Substitutions in a nanobody directed at a terminase small subunit

The target was a terminase small subunit from Hyphomicrobiales, possibly a single domain of the protein. The site comprised its N-terminal loop and an adjoining helical surface bearing both hydrophobic and charged side chains.

Target sequence: MFVEGDAMSPWARRWRDLVALHASDMGGAETLSEAQVSLVKRVATIEVELEQMDGKLSMGEKVDLDAYTRASGHLRRILDSLGIKRTARDITPPDLKTYMAAKREAAR

Starting nanobody (VHH, 117 residues): QVQLQESGGGLVQAGGSLRLSCAASGSDLFNYILGWYRQAPGKQRELVAVIFDVGTQYADSVKGRFTISRDNAKNTVYLQMDSLRPEDTAVYYCNAVHIFNPEENYWGQGTQVTVSS

This is the structural model for those sequences.
């Protein structure tokens, strides 16, 4: 049976899902500048690469550990600049403005 | 609204090469996932190659022989097809799917590739 429509490859679908997730975390795609979209695309690309390497490692295959470490570092740096993965954990607030506003509200 | 126009198809001997082009108009391709699909008579349409940002993925049957690429300055995506085989005979379609609005899914009209033995 022929199935038409979203027959995208698994990794292309994963990439798109990650881009959409990060855009949602930043307030929705319609609020992003082109520069922000460019960075979100870069984040998703790095995440897909890391997930592929994770898959290889789980199957006992060798990966370039230096490449893995560099990609992880770049991912962290970009996510920090975008405010993504700044969770309720008390070590890295989403952004300074949001943190300071929450701190002022709590002091009331 | 994106419009896609394929070109470069034709008749080629087995072992030969073709380069398909897909020119886009109406929007740039920056926010799109781009792919090539093919459909042989009586068969289901199948993915040949996809490019997302700098990542690529290929159908197993074409790995090592086909290469997808894009030229953002020309708003064009390419499929370089080398070492062609008769089983590669099909209508080849260009596809663009918007990253954020998956309902924005555009197809070209298709270009025939025929590989004779």
């Amino acid at each position: 049976m022929f199935v038409e429509g979203d027959a995208m490859s698994p990794w292309a679908r994963r990439w798109r899902d990650l881009v959409a997730l990060h855009a949602s975390d930043m307030g929705g795609a319609e609020t992003l500048s082109e520069a922000q979209v460019s960075l979100v695309k870069r984040v998703a690309t790095i995440e897909v690469e890391l997930e592929q390497m994770d898959g290889k490692l789980s199957m006992g295959e060798k990966v370039d550990l230096d490449a893995y470490t560099r990609a992880s570092g770049h991912l962290r740096r970009i996510l920090d600049s975008l405010g993504i993965k700044r969770t309720a954990r008390d070590i890295t607030p989403p952004d300074l403005k949001t943190y300071m506003a929450a701190k002022r509200e709590a002091a009331r | 609204q994106v419009q896609l126009q394929e070109s470069g198809g034709g008749l080629v001997q087995a072992g030969g090469s073709l380069r398909l082009s897909c020119a886009a108009s109406g929007s740039d391709l920056f926010n799109y996932i781009l792919g090539w699909y093919r459909q042989a008579p009586g068969k289901q349409r199948e993915l040949v190659a996809v490019i997302f940002d700098v990542g690529t993925q290929y159908a197993d049957s074409v790995k090592g022989r086909f290469t997808i690429s894009r030229d953002n300055a020309k708003n064009t995506v390419y499929l370089q097809m080398d070492s062609l085989r008769p089983e590669d005979t099909a209508v080849y379609y260009c596809n663009a799917v918007h990253i954020f609005n998956p309902e924005e899914n555009y197809w070209g009209q298709g270009t025939q590739v025929t590989v004779s033995s």

Every structure and binding outcome described here was computed, and none was measured. Residues were numbered sequentially along each chain, not by an antibody scheme. Each design was built on and compared with the reference, meaning the best design up to that point, initially the starting nanobody.

1. According to the model, F100A likely diminished binding. Phe100, in the binder's CDR3, had lain against target Val19, Ala23, Ala29 and Val37, and the alanine variant could not be placed reliably. A methyl group was probably too small to cover this hydrophobic patch. Phenylalanine was retained.

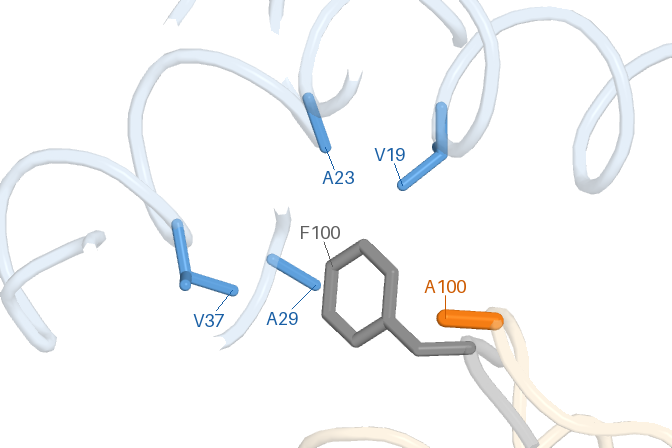
F100A overlaid on the reference pose near Val19, Ala23, Ala29 and Val37, with the old side chain gray, the new one orange and target residues blue. In every panel, a dashed line is a polar contact in that particular model; the description keeps to bonds found in a majority of the models.

2. Y58L was predicted to be affinity-neutral. Neither side chain at this CDR2 position held a steady contact with the target, which may explain the tolerance. Binder Phe30 and Gln57 gained contacts with target Glu34 and Trp11, respectively, without evident benefit. The reference was unchanged.

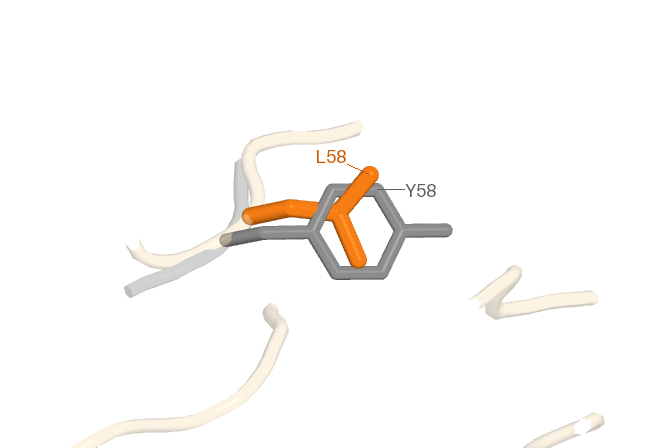
Y58L, with no target residue near enough to be drawn.

3. The modelled interface for V97R was likely worse than that of the reference. Val97 in CDR3 had rested on target Met8, whereas the arginine variant had no dependable pose. The long, charged side chain may have been hard to accommodate in this design, and valine stayed.

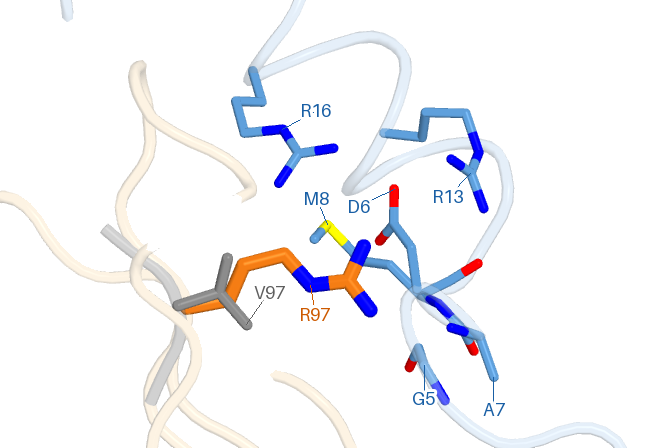
V97R overlaid on the reference pose, near target Gly5 to Met8, Arg13 and Arg16.

4. The predicted binding outlook for G55L was positive. Gly55 in CDR2 had made no stable contact, but leucine reached target Thr45, Val48 and Glu49, and binder Gln57 also met target Trp11. The added side chain probably buried nonpolar surface that glycine had left uncovered. This design became the reference.

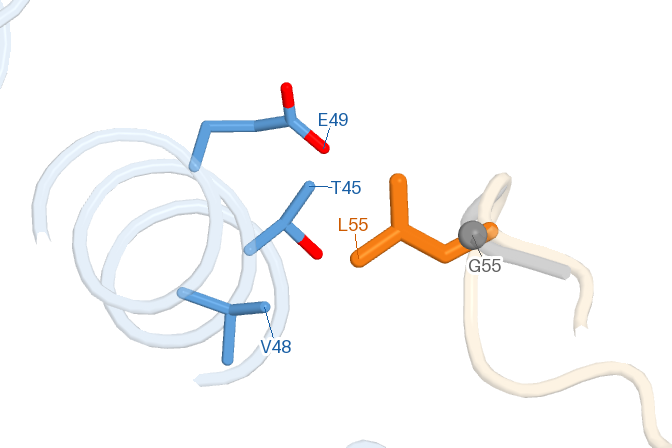
G55L beside target Thr45, Val48 and Glu49.

5. Carrying V50L+V54T+I99E, the binder was expected to attach far less firmly. In CDR2, Val50 had contacted target Ala12 and Val54 had grazed Thr45, while Ile99 in CDR3 had lain against target Trp15, Val19 and Lys41. No reliable complex emerged. A carboxylate on that largely nonpolar surface was a plausible cause, but the three effects could not be separated, and none of the substitutions was kept.

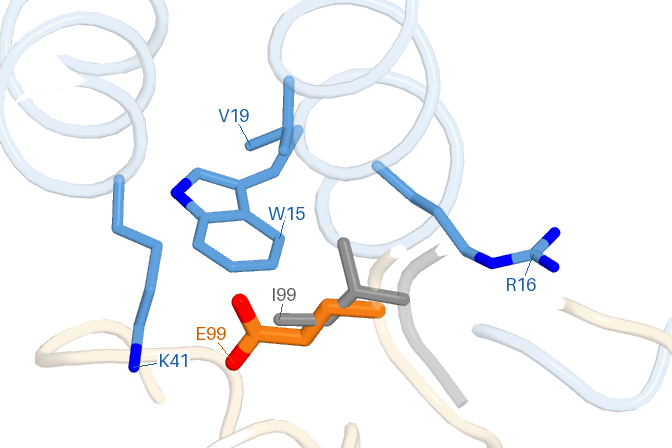
I99E overlaid on the reference pose, near target Trp15, Arg16, Val19 and Lys41.

6. The model indicated that F52P+T56S+Y58L, all in CDR2, likely enhanced binding. Proline kept the contacts of Phe52 with target Trp11, Ala12 and Trp15, Ser56 newly brushed Trp11, and Leu58 remained out of contact. Binder Val50 gained Trp11, although binder Asp53 lost its hydrogen bond to target Thr45. Proline may have stiffened the loop while fitting compactly against the tryptophans, but its contribution was not isolated. All three substitutions entered the reference.

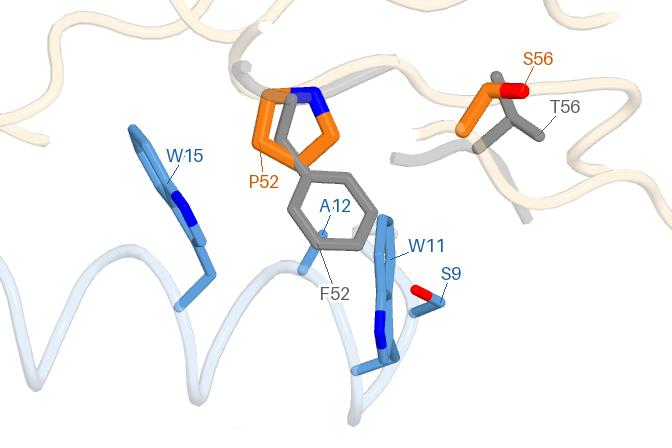
F52P and T56S beside target Ser9, Trp11, Ala12 and Trp15.

7. P52Q was classed by the prediction as strongly affinity-reducing. Glutamine still touched target Ala12 and Trp15 but lost Trp11, as did binder Val50 and Leu55, and Leu55 also left target Glu49. A flexible, polar side chain apparently failed to hold CDR2 against this aromatic surface. Proline was retained.

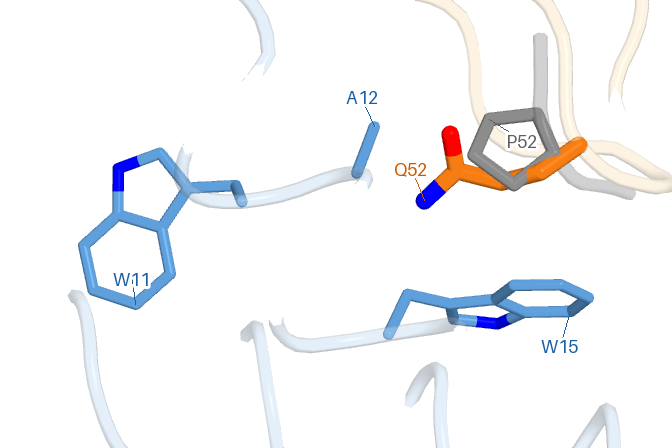
P52Q beside target Trp11, Ala12 and Trp15.

8. For I33L+P52V+N105D, the computed interface was much worse than that of the reference. Leu33 in CDR1 preserved the contacts with target Met8, Trp15 and Arg16, and Val52 those with Trp11, Ala12 and Trp15. Asp105 in CDR3 lost a faint contact with target Val3 and Gly5, and binder Phe30 no longer lay against target Lys41. These modest differences did not explain so large a decline. The set was discarded.

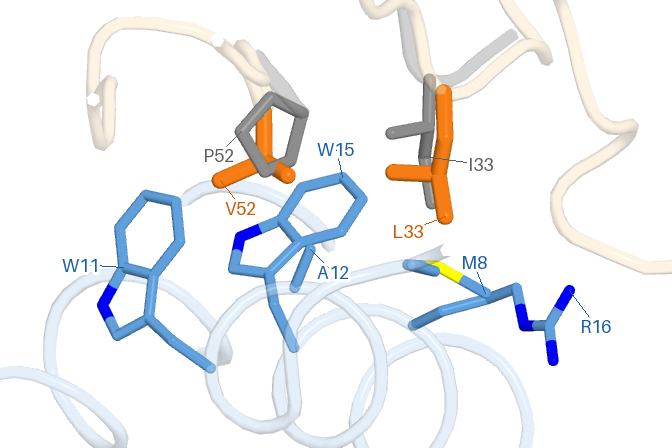
I33L and P52V beside target Met8, Trp11, Ala12, Trp15 and Arg16.

9. F100Y had a strongly negative predicted binding outlook. Tyrosine met the same target residues as phenylalanine (Val19, Ala20, Ala23 and Ala29), so the contacts alone gave no explanation. The added hydroxyl may have been crowded or poorly solvated in this nonpolar patch. The reference stood.

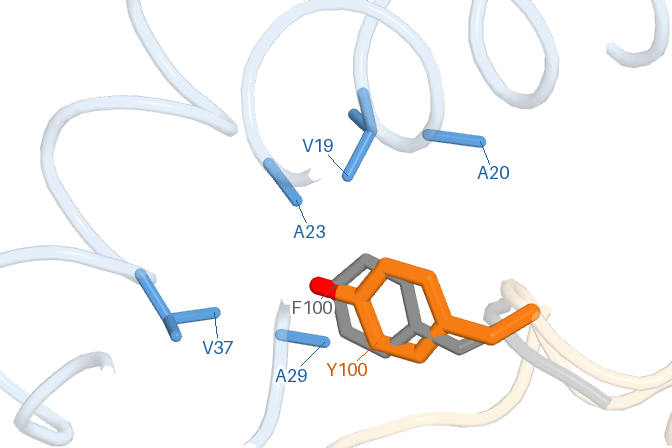
F100Y among target Val19, Ala20, Ala23, Ala29 and Val37.

10. With P52F+S56T+V97R, the binder was predicted to attach much less firmly. Phe52 contacted the same residues as proline, Thr56 lost the light contact with target Trp11, and Arg97 hydrogen-bonded to the backbone of target Asp6. The pose shifted, and binder Phe30 lost its packing against target Glu34 and Lys41. Undoing two substitutions from design 6 may have been costly, although this design alone could not show it. It was not adopted.

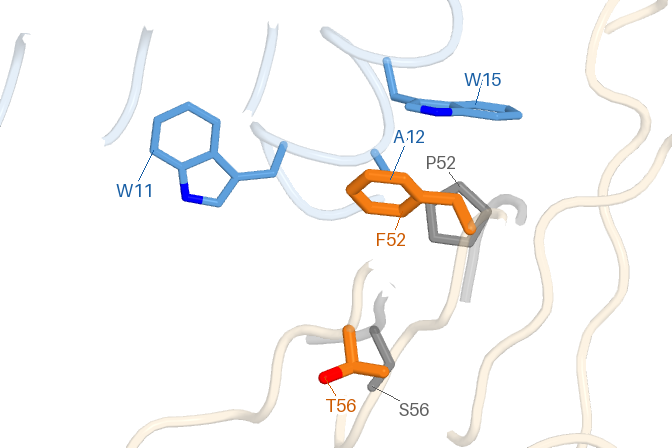
P52F and S56T beside target Trp11, Ala12 and Trp15.

11. According to the model, V54H+L55H+I99K likely diminished binding greatly. Val54 had made no lasting contact, but Leu55 had rested on target Trp11, Thr45 and Glu49, and Ile99 on Trp15 and Val19. The variant's position on the target was unresolved. Making two hydrophobic contact residues polar or charged was a likely cause, though no single substitution could be blamed. None was carried forward.

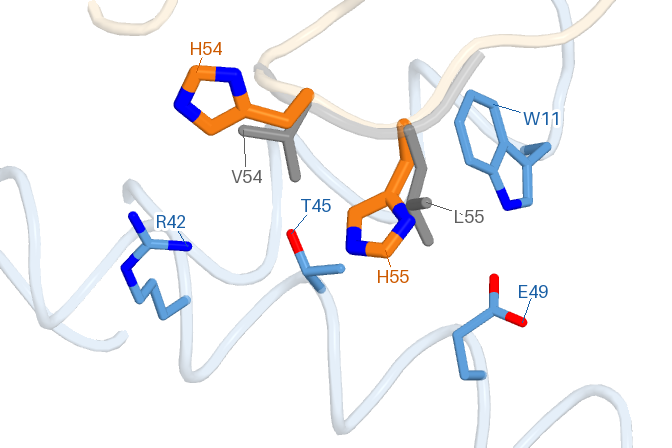
L55H and V54H overlaid on the reference pose, near target Trp11, Arg42, Thr45 and Glu49.

12. Q57D was computed to be strongly affinity-reducing. Gln57 in CDR2 had hydrogen-bonded to target Ser9 and lain against Trp11, whereas aspartate lost the bond and only skimmed the tryptophan. The pose moved, and new contacts from binder Val54 to target Glu49 and Gln52 did not compensate. The shorter, charged side chain probably could not reproduce the reach and bonding of the amide. Glutamine stayed.

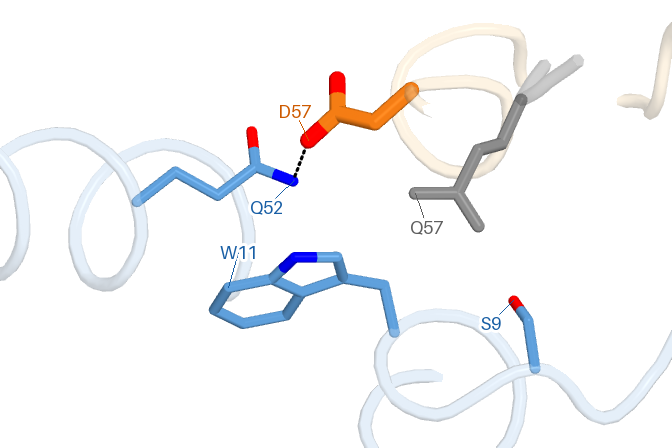
Q57D with target Ser9, Trp11 and Gln52.

13. The modelled interface for V97R was likely better than that of the reference. Val97 had by then made only marginal contact with target Met8 and Arg16, whereas arginine lay against Met8 and hydrogen-bonded to the Asp6 backbone. The pose shifted, and binder framework residues Tyr37 and Arg45 formed hydrogen bonds to the backbone of target Ala7 and Gly5, respectively. Arginine thus appeared to help secure the N-terminal loop. Its contrasting results in designs 3 and 10, both of which had Phe52 and Thr56, suggested that the benefit depended on the remodelled CDR2. This design became the reference.

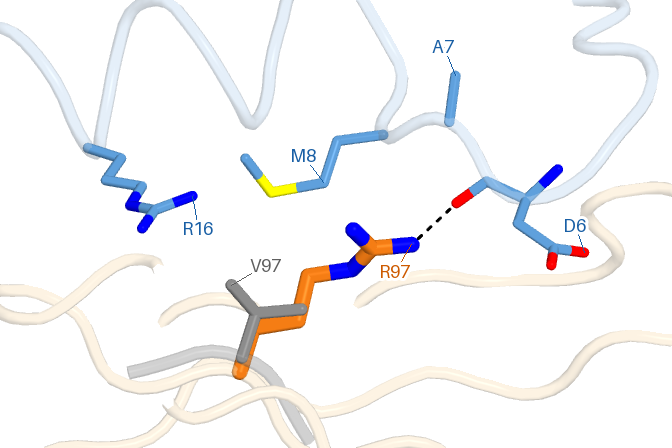
V97R beside target Asp6, Ala7, Met8 and Arg16.

14. The predicted binding outlook for F30K was neutral. Phe30 in CDR1 had lain against target Glu34, Val37 and Lys41. Lysine exchanged this packing for a salt bridge with Glu34 and kept the backbone hydrogen bond to Lys41, which binder Asn31 now also bonded. The polar gains seemingly balanced the lost packing, and the reference kept phenylalanine.

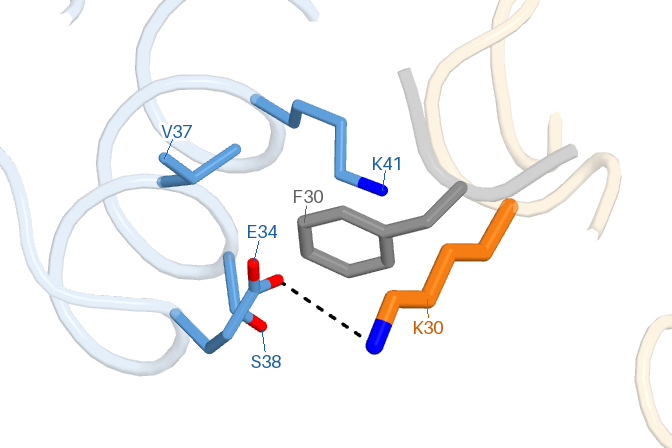
F30K beside target Glu34, Val37, Ser38 and Lys41.

15. Carrying A59G, the binder was expected to attach far less firmly. Ala59 in CDR2 had only brushed target Met1, yet the glycine variant yielded no trustworthy pose. So slight a contact did not account for the result, and added backbone flexibility was one possible cause. Alanine was retained.

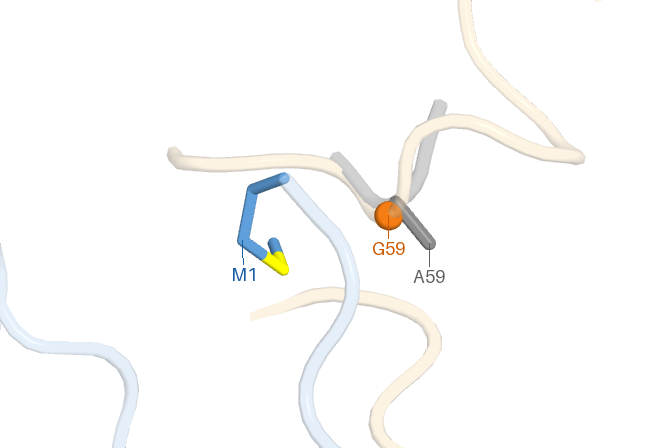
A59G overlaid on the reference pose, near target Met1.

16. The model indicated that F100E likely weakened binding severely. Phe100 had covered target Val19, Ala20, Ala23, Ala29 and Val37, and no convincing complex was obtained with glutamate. Together with the alanine and tyrosine variants, this suggested that the patch needed a large, wholly nonpolar side chain. The reference was unchanged.

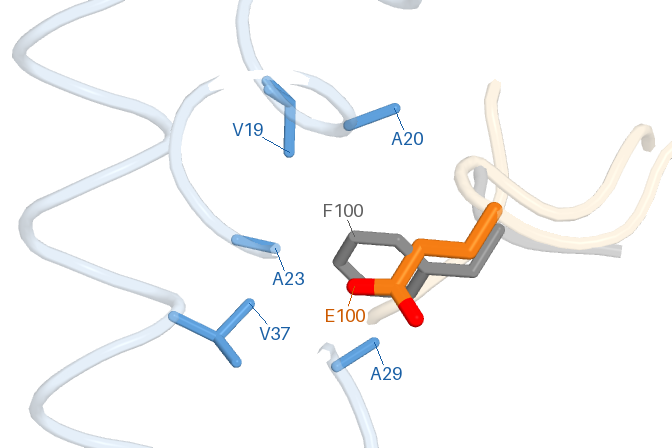
F100E overlaid on the reference pose, among target Val19, Ala20, Ala23, Ala29 and Val37.

17. P52L+R97K+I99Q was predicted to be strongly affinity-reducing. It replaced the proline against target Trp11, Ala12 and Trp15, the arginine bonded to the Asp6 backbone, and the isoleucine on Trp15 and Val19. The variant could not be positioned with confidence. Any of the three might have been responsible, and all were dropped.

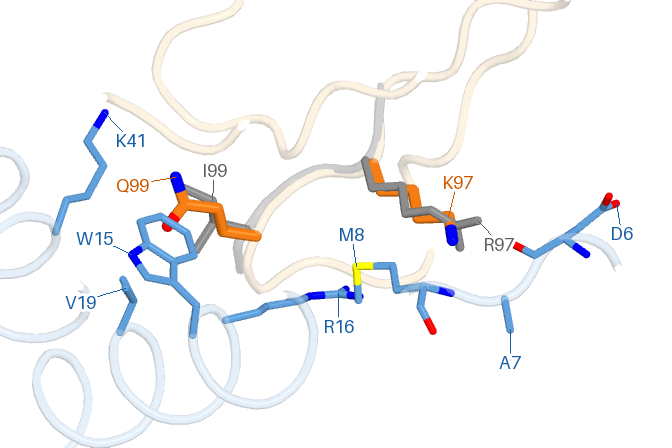
I99Q and R97K overlaid on the reference pose, near target Asp6 to Met8, Trp15, Arg16, Val19 and Lys41.

18. For P52T, the computed interface was much worse than that of the reference. Threonine kept target Trp15 but lost Trp11 and Ala12. Binder Val50, Asp53 and Leu55 also lost contact with target Trp11, Trp15 and Glu49, respectively. As with glutamine, the losses spread along CDR2, consistent with proline setting the shape of the loop. Proline was retained.

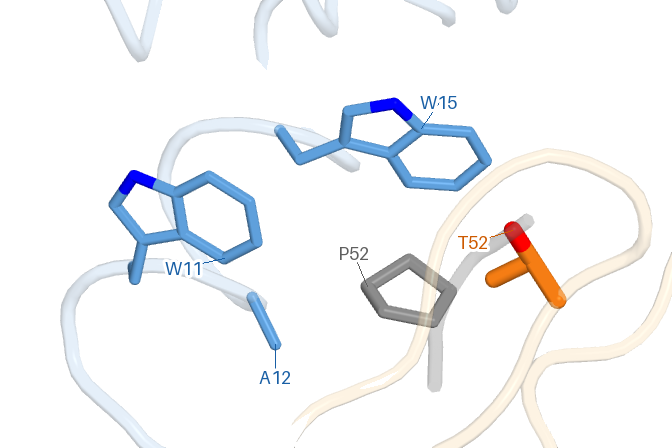
P52T beside target Trp11, Ala12 and Trp15.

The best design overall was design 13, which carried F52P+G55L+T56S+Y58L+V97R. It had a confidently modelled interface and was predicted to bind far better than the starting nanobody.

Final sequence: QVQLQESGGGLVQAGGSLRLSCAASGSDLFNYILGWYRQAPGKQRELVAVIPDVLSQLADSVKGRFTISRDNAKNTVYLQMDSLRPEDTAVYYCNARHIFNPEENYWGQGTQVTVSS

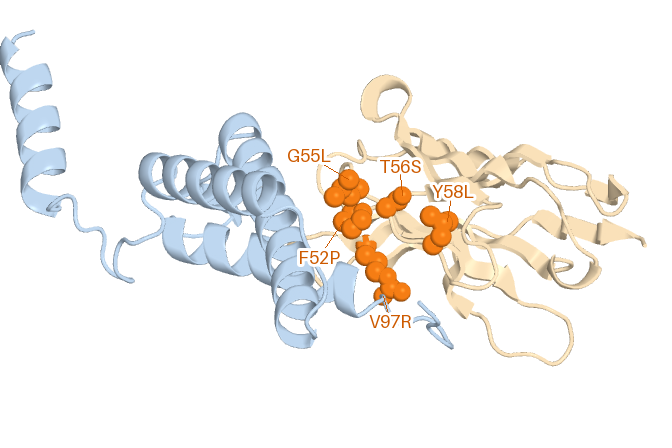
The final complex, with the target pale blue, the binder pale orange and the side chains differing from the start shown as orange spheres.

The predictions favored a hydrophobic core against the target's helices. On the binder, this meant phenylalanine at 100 over the patch around target Val19 and Ala23, proline at 52 against Trp11, Ala12 and Trp15, and leucine at 55 reaching Thr45 and Glu49. Binder Ile33 and Ile99 also covered target Trp15, although their replacements were tested only in losing combinations.

At the target's N-terminal loop, the predictions favored hydrogen bonds: binder Gln57 to Ser9 and, once CDR2 had been remodelled, binder Arg97 to the Asp6 backbone, supported by framework Tyr37 and Arg45. Binder position 58 tolerated tyrosine or leucine, and position 30 phenylalanine or lysine. The changes to avoid, on this computed evidence, were a smaller, hydroxylated or charged side chain at 100, replacement of Pro52 (most clearly by polar residues), aspartate at 57, glycine at 59, and probably polar or charged residues at 99.